The target was a type II toxin-antitoxin system YoeB family toxin from Herbaspirillum.

Target sequence: MKLLLTPGAAEDLDFWQATDRPFAEKICRILRKLKHGQPLPGHQITQLPLNLHGLNAVRVSAEHRIVFERLRDDIIVHQCRFHI

Starting nanobody, numbered sequentially along the chain: QVQLVESGGGLVQAGGSLRLSCAASGRTDNVIEMGWFRQAPGKEREFVAAIWLSDGDTYYADSVKGRFTISRDNAKNTVYLQMNSLKPEDTAVYYCAAYEYSFENGVLGDYTYWGQGTQVTVSS

Predicted starting complex, target first:
Amino acid sequence: MKLLLTPGAAEDLDFWQATDRPFAEKICRILRKLKHGQPLPGHQITQLPLNLHGLNAVRVSAEHRIVFERLRDDIIVHQCRFHI
Amino acid sequence: QVQLVESGGGLVQAGGSLRLSCAASGRTDNVIEMGWFRQAPGKEREFVAAIWLSDGDTYYADSVKGRFTISRDNAKNTVYLQMNSLKPEDTAVYYCAAYEYSFENGVLGDYTYWGQGTQVTVSS
């Protein structure tokens, strides 16, 4: 199983690496737990409204979400900055 | 660029305890998580426990929850695995692993540094 970032998600993570490294590492930890099927205590996961291809959001903070989907055995991360 | 040295393995009776150590050296400033894996003969390597080095957040495989405790000493760049209430099914080679913060070609990295392993044998 792989966890893959779209170009948009990679840009979001690059933004965090440049401006708030601890927040970038927090996102990385969440992504690693998702990849390894581990619980995410303190981070609400919701299925996004309107059935957006099975997209899900992990709450990172009031302002920011990780948007991802599962595709076969892989996880595709679409966004890790702002919310939908 | 990161070297991991395990110690503390050995032979122990069921119900006993062991404490494994893993010392990290080299360029460790980008290592953000360390963990323990184990491999029994004829089985695939399996996850045991991991610890996030900045805040000490931990997670465990279900098979070891309540019996094993991972901990860290950042001053020594060392993690420990305290193994209590050992069972014969815990017999395996235990590997230390380290994860660097990395995304290559849009792929989340995995553990890139591994120790040589230390044998734990639990007799009945």

All structures and outcomes here are computed predictions, which real binding may not follow.

The first step changed the nanobody's W to T at position 52, Y to F at position 59 and D to Q at position 110. Computed binding went down sharply, with no reliable placement on the target. In CDR2, W52 had rested against target E25, C28, R29 and R32, and Y59 against K33 and Q38, while D110 in CDR3 had formed a salt bridge with K35. Losing the large ring, the hydroxyl or the charge could each have mattered.

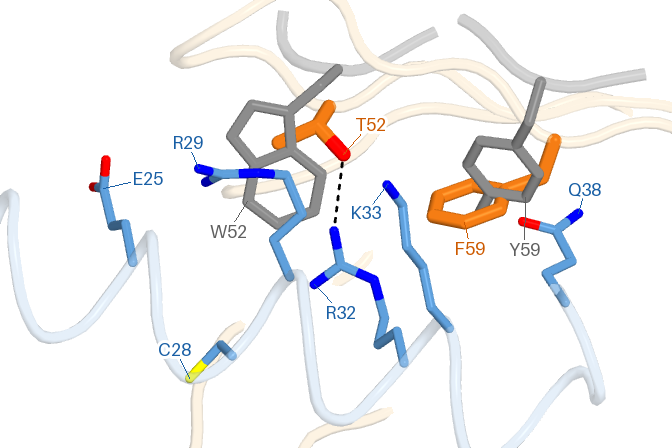
W to T at position 52 and Y to F at position 59 near target E25, C28, R29, R32, K33 and Q38, with old side chains gray, new ones orange and target residues blue. The close-ups each come from a single predicted structure, whose polar contacts are dashed; the text goes by what most predictions agree on, which may be fewer bonds.

Step two combined E to D at position 33, F to I at position 103 and G to W at position 106. Computed binding went down, and the pose became uncertain. E33 in CDR1 had paired with target R32, which a shorter acid might struggle to reach. F103 had lain against target L5, L13, C28 and L31. G106 had hydrogen-bonded backbone to backbone with target L5, an arrangement a bulky tryptophan could disturb.

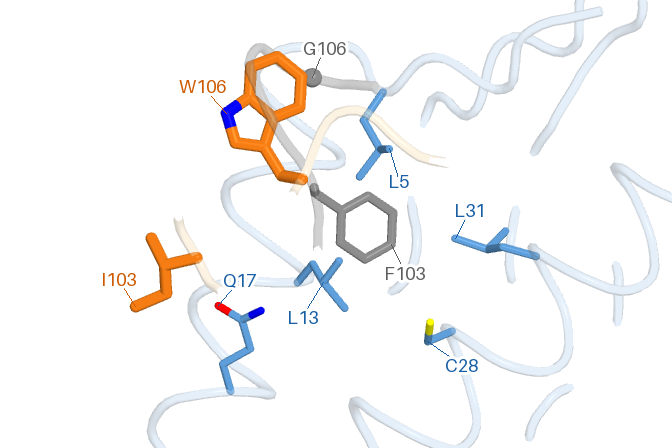
G to W at position 106 and F to I at position 103, overlaid on the earlier pose beside target L5, L13, C28 and L31.

Next came Y to R at position 59, L to V at position 108 and D to V at position 110. Computed binding went far down, leaving no trustworthy pose. L108 had joined the backbone of target strand residue L3 and nestled against L3, L31, R32 and K35, a space valine might underfill. The other mutations put a positive charge where Y59 had met target K33 and removed the acid facing K35.

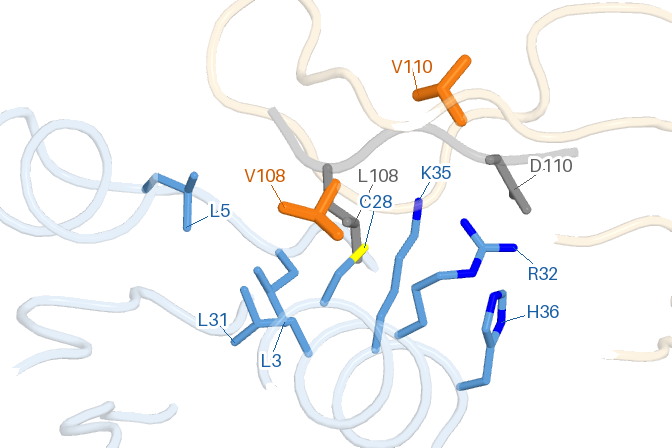
L to V at position 108 and D to V at position 110, with target L3, L31, R32 and K35.

With Y to K at position 59, Y to F at position 101 and D to S at position 110, computed binding again went down steeply. Y101 had hydrogen-bonded to target Q17 and lain along R21, A24, E25 and C28. No dependable pose showed what phenylalanine did there, and the added lysine and lost acid offered another explanation, since this target surface was already positive.

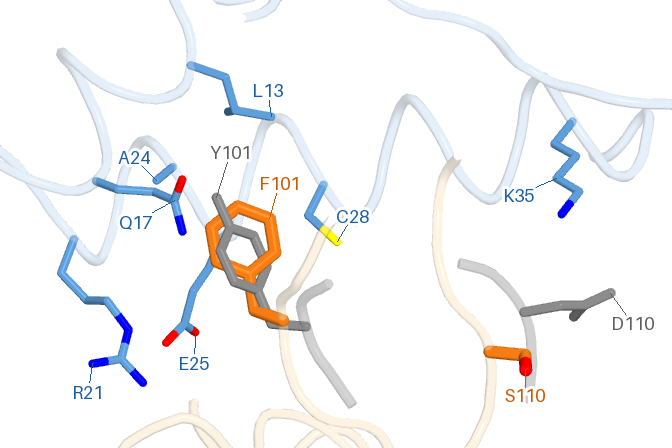
Y to F at position 101 and D to S at position 110, with target Q17, R21, E25, C28 and K35.

Step five paired D to I at position 57 with Y to F at position 99, and computed binding went down. D57 had made salt bridges with target R29 and K33, which isoleucine could not keep. Y99 had touched target C28 and R32, and phenylalanine retained its ring. The lost charge looked the likelier cost, though the pose was too uncertain to tell.

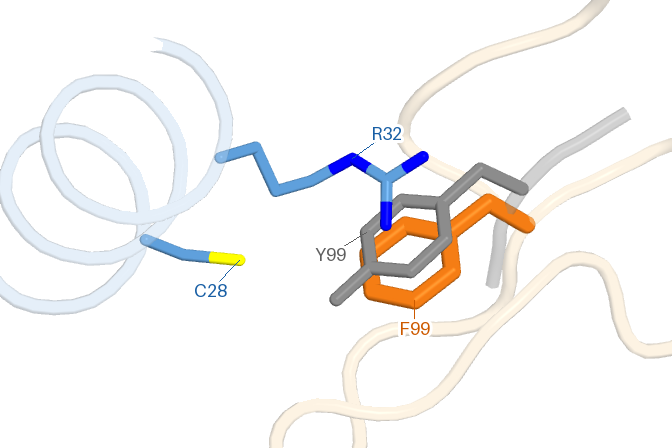
Y to F at position 99, beside target C28 and R32.

N to H at position 30 and Y to R at position 99 sent computed binding a long way down, with no settled pose. N30 had only grazed target R21. Position 99, however, faced target C28 and R32, so trading its ring for arginine may have set like charges against each other.

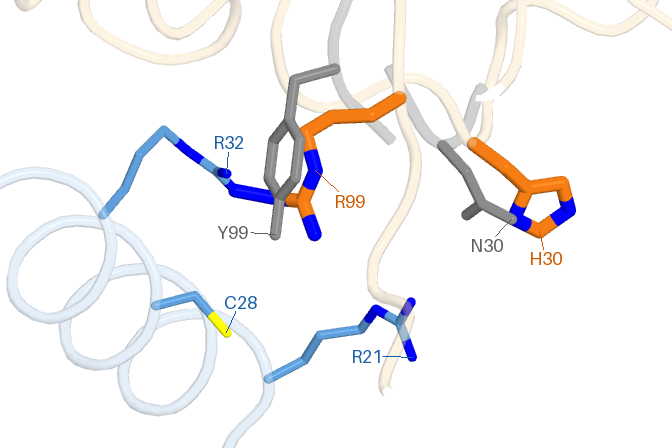
Y to R at position 99 and N to H at position 30, with target R21, C28 and R32.

The seventh step tried D to R at position 55 and F to K at position 103. Computed binding went down heavily, and the complex could not be modelled reliably. One mutation reversed the charge that had paired with target R29. The other brought a charge to the hydrophobic patch around target L5, L13 and L31. Either could have been costly.

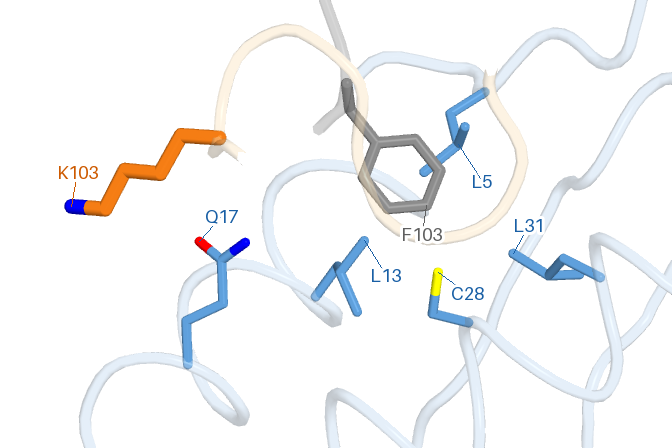
F to K at position 103, overlaid on the earlier pose near target L5, L13, C28 and L31.

Step eight made I to L at position 32 and Y to F at position 111. Computed binding went up, and this became the running best. Both sat at the rim: the nanobody's L32 brushed target E25, as isoleucine had, but no longer C28, while F111 brushed target H36 as well as R32. Nearby, Y101 reached target L13, V107 reached K2, and L108 exchanged its packing against K35 for a backbone hydrogen bond. F103 lost touch with target L31. The gain may have come from CDR3 settling differently, but neither mutation was isolated.

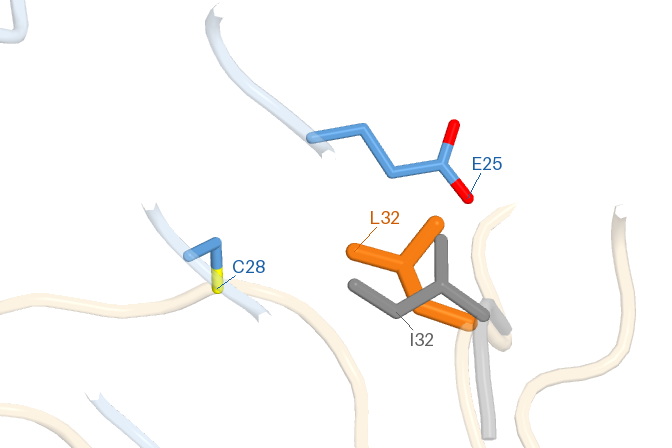
I to L at position 32, near target E25 and C28.

On that new background, D to E at position 57 and D to T at position 110 took computed binding down and left the pose in doubt. Glutamate kept the charge that had engaged target R29 and K33, though at a longer reach. Threonine gave up the salt bridges D110 by then made with target R32 and K35, plausibly the greater loss.

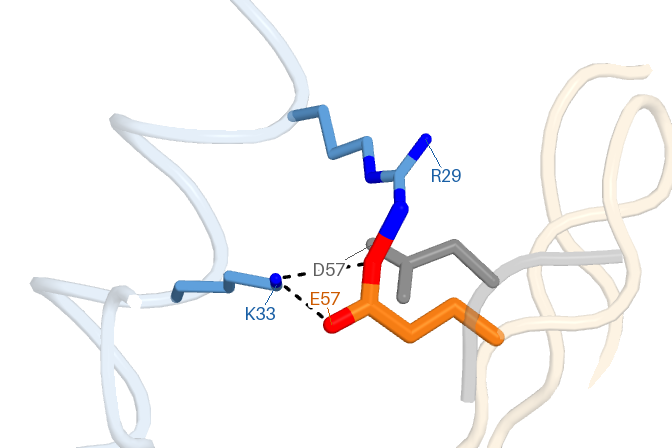
D to E at position 57, with target R29 and K33.

The tenth step introduced E to I at position 33 and L to T at position 108. Computed binding went down greatly, with no convincing pose. Isoleucine could not replace the salt bridge from E33 to target R32. Threonine was smaller and more polar than the leucine that had fitted against target L3, L31 and R32, so both mutations may have weakened the hold around that arginine.

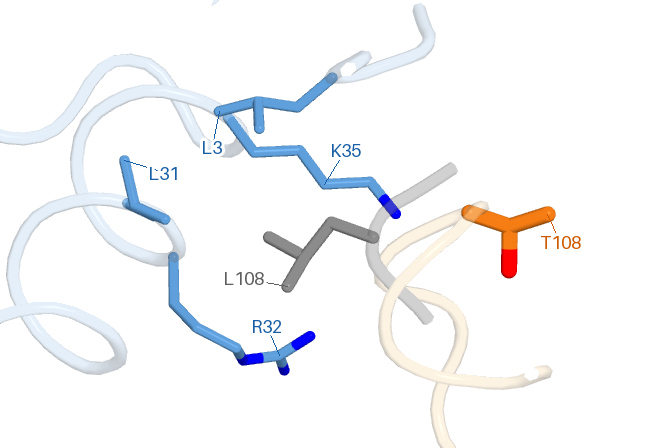
L to T at position 108, overlaid on the earlier pose with target L3, L31, R32 and K35.

Step eleven changed N to S at position 30 and F to L at position 103. Computed binding went up by a large margin, and both were carried into the running best. Position 30 had no consistent target contact before or after, and L103 leaned on target L5 as phenylalanine had. D110 stopped packing against target K35. These contacts did not explain the gain. Leucine may have suited the hydrophobic patch better, or serine may have helped the shape of CDR1.

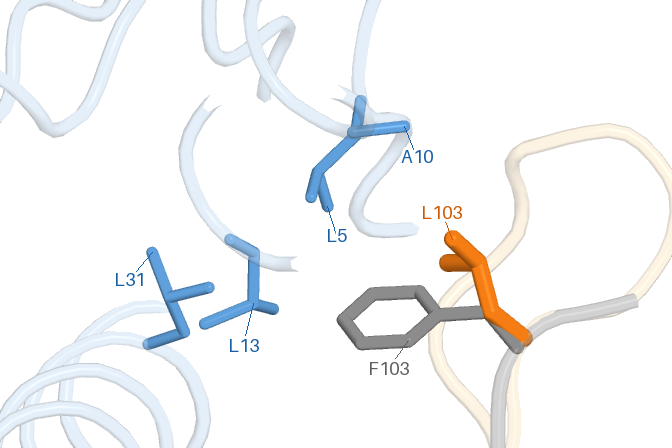
F to L at position 103, among target L5, A10, L13 and L31.

D to I at position 57 and Y to F at position 99 returned in step twelve, and computed binding went down from the running best. I57 gave up the salt bridge to target K33 and only skimmed R29. F99 kept target C28 but lost R32, and Y59 left Q38. The nanobody's L32 gained contact with target R21, and S54 with R21 and P22, apparently too little to compensate.

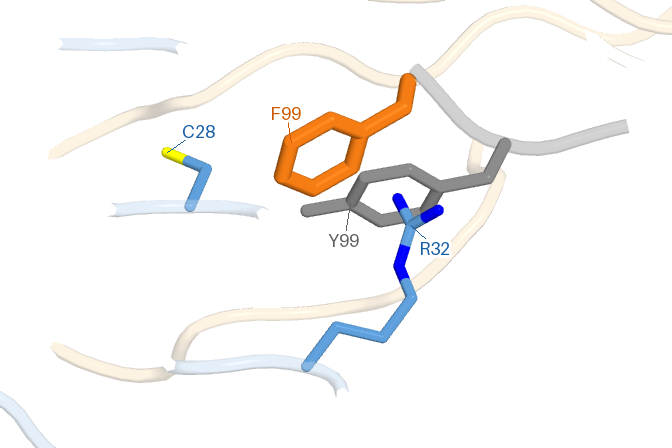
Y to F at position 99, with target C28 and R32.

Step thirteen brought Y to L at position 59, Y to G at position 101 and L to V at position 108. Down went computed binding, and by a lot, with no credible pose remaining. Y59 had touched target Q38, Y101 had covered L13 and Q17, and L108 had sat against L3, L31 and R32. Shrinking them together probably removed too much packing surface.

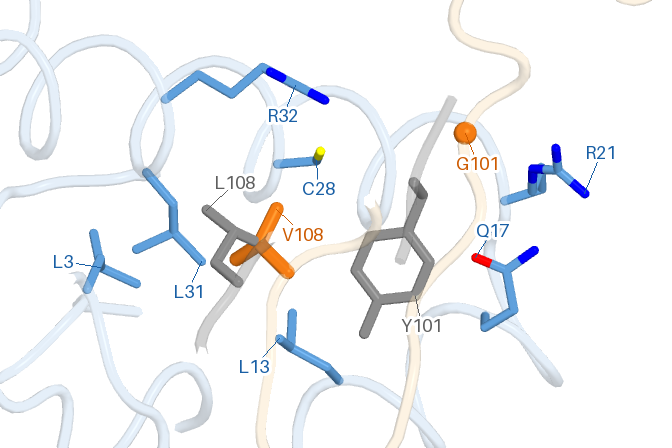
L to V at position 108 and Y to G at position 101, with target L3, L13, Q17, L31 and R32.

Step fourteen made D to I at position 57, Y to F at position 99 and Y to V at position 101. Computed binding went up, and all three entered the running best. The contacts shifted much as in step twelve, although I57 now sat more firmly against target R29 and D110 lost its salt bridge to R32. V101 kept tyrosine's contacts with target L13 and Q17. Valine was the only difference from step twelve, so it earned the credit on this background. Perhaps a compact side chain let the loops seat better while still offering the packing that glycine lacked.

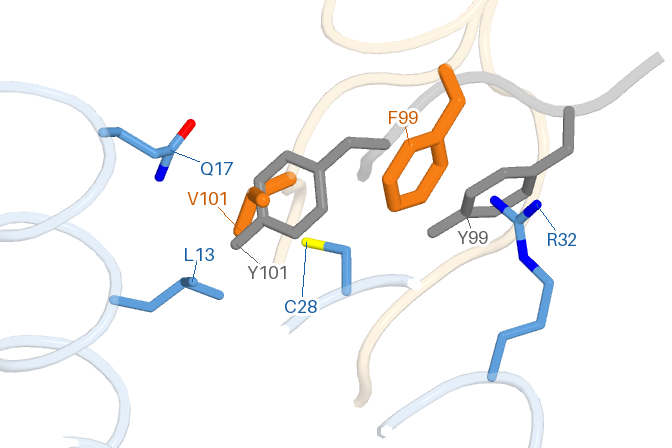
Y to V at position 101 and Y to F at position 99, with target L13, Q17, C28 and R32.

After L to K at position 53 and Y to N at position 59, computed binding went down substantially and the placement became unreliable. L53 had made only glancing contact with target E25, and lysine there would also have been near the positive R21. Y59 by then hydrogen-bonded to target R32, which the much shorter asparagine probably could not reach.

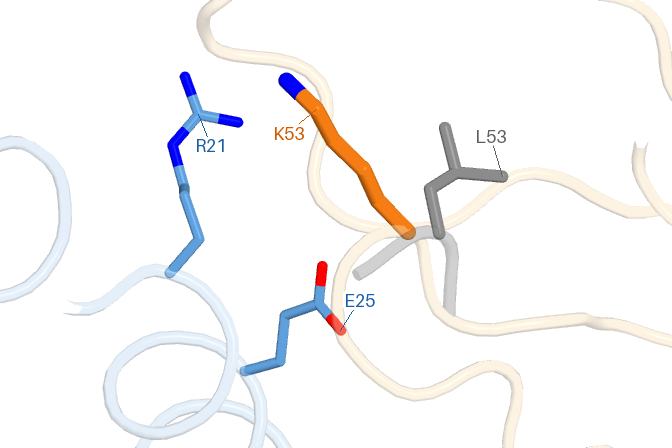
L to K at position 53, overlaid on the earlier pose near target R21 and E25.

Step sixteen combined S to R at position 30, E to M at position 33 and D to N at position 55. Computed binding went sharply down, without a dependable pose. S30 had lain at the edge of target Q17 and R21, while E33 and D55 had formed salt bridges with R32 and R29. Neutralizing D55 might have eased repulsion from target E25, but losing both acids and adding arginine probably outweighed that.

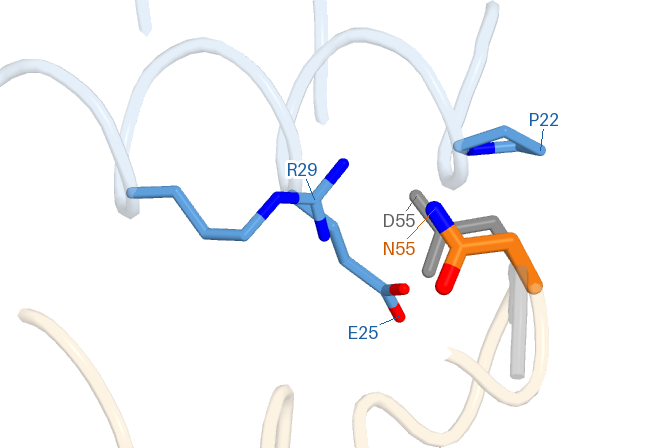
D to N at position 55, overlaid on the earlier pose with target P22, E25 and R29.

L to I at position 32 and S to G at position 54 made computed binding go down. The nanobody's I32 kept target E25 but lost R21. G54 kept a backbone hydrogen bond to E25 but lost serine's side-chain hydrogen bond and its packing against R21, P22 and E25. F99 also came away from target C28. A looser fit along this helix was the likely cause.

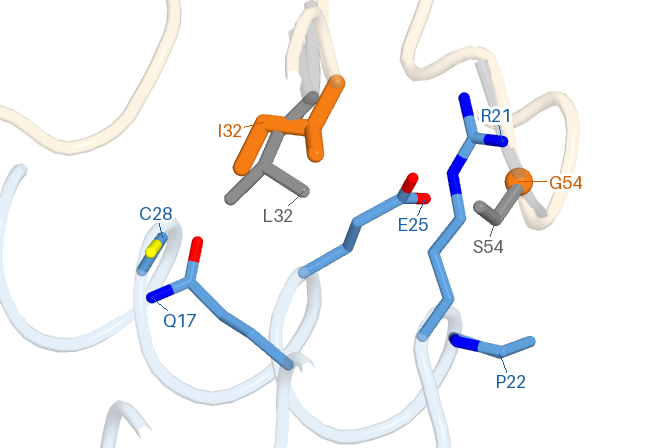
L to I at position 32 and S to G at position 54, with target R21, P22, E25 and C28.

The best design overall came from step fourteen. It carried S30, L32, I57, F99, V101, L103 and F111, with a confidently modelled interface and computed binding far above the start.

Final sequence: QVQLVESGGGLVQAGGSLRLSCAASGRTDSVLEMGWFRQAPGKEREFVAAIWLSDGITYYADSVKGRFTISRDNAKNTVYLQMNSLKPEDTAVYYCAAFEVSLENGVLGDFTYWGQGTQVTVSS

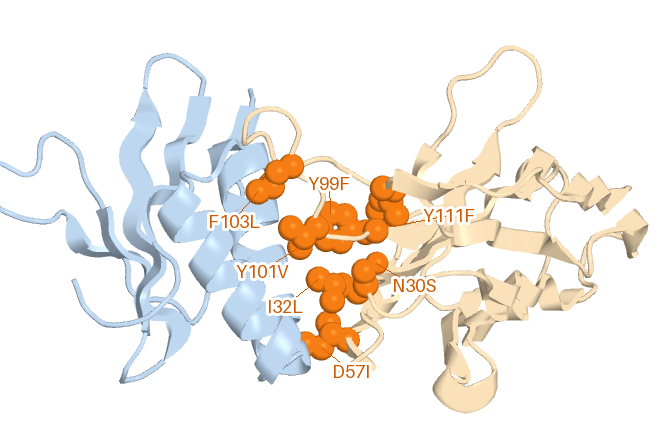
The whole final complex, with the target pale blue, the nanobody pale orange and side chains that differ from the start as orange spheres.

For this target, the predictions favored a binder that gripped both a strand edge and the neighboring helix. At the strand, the nanobody's G106 and L108 made backbone hydrogen bonds with target L5 and L3, V107 covered K2 and L4, and the L108 side chain fitted against L3 and L31. Along the helix, the broad ring of W52 spanned target E25, C28, R29 and R32, with the nanobody's L32 and S54 meeting R21 and E25. Acids at binder positions 33, 55 and 110 answered target R32, R29 and K35, and Y59 hydrogen-bonded to R32. The best design also had modest hydrophobic residues at 101 and 103, and with valine at 101 it could do without the acid at 57.

The predictions argued against adding positive charge, removing the acids at 33, 55 or 110, replacing Y59, shrinking W52 or L108, and putting bulk at 106. Those mutations always came with others, so each warning remained an inference from combined changes.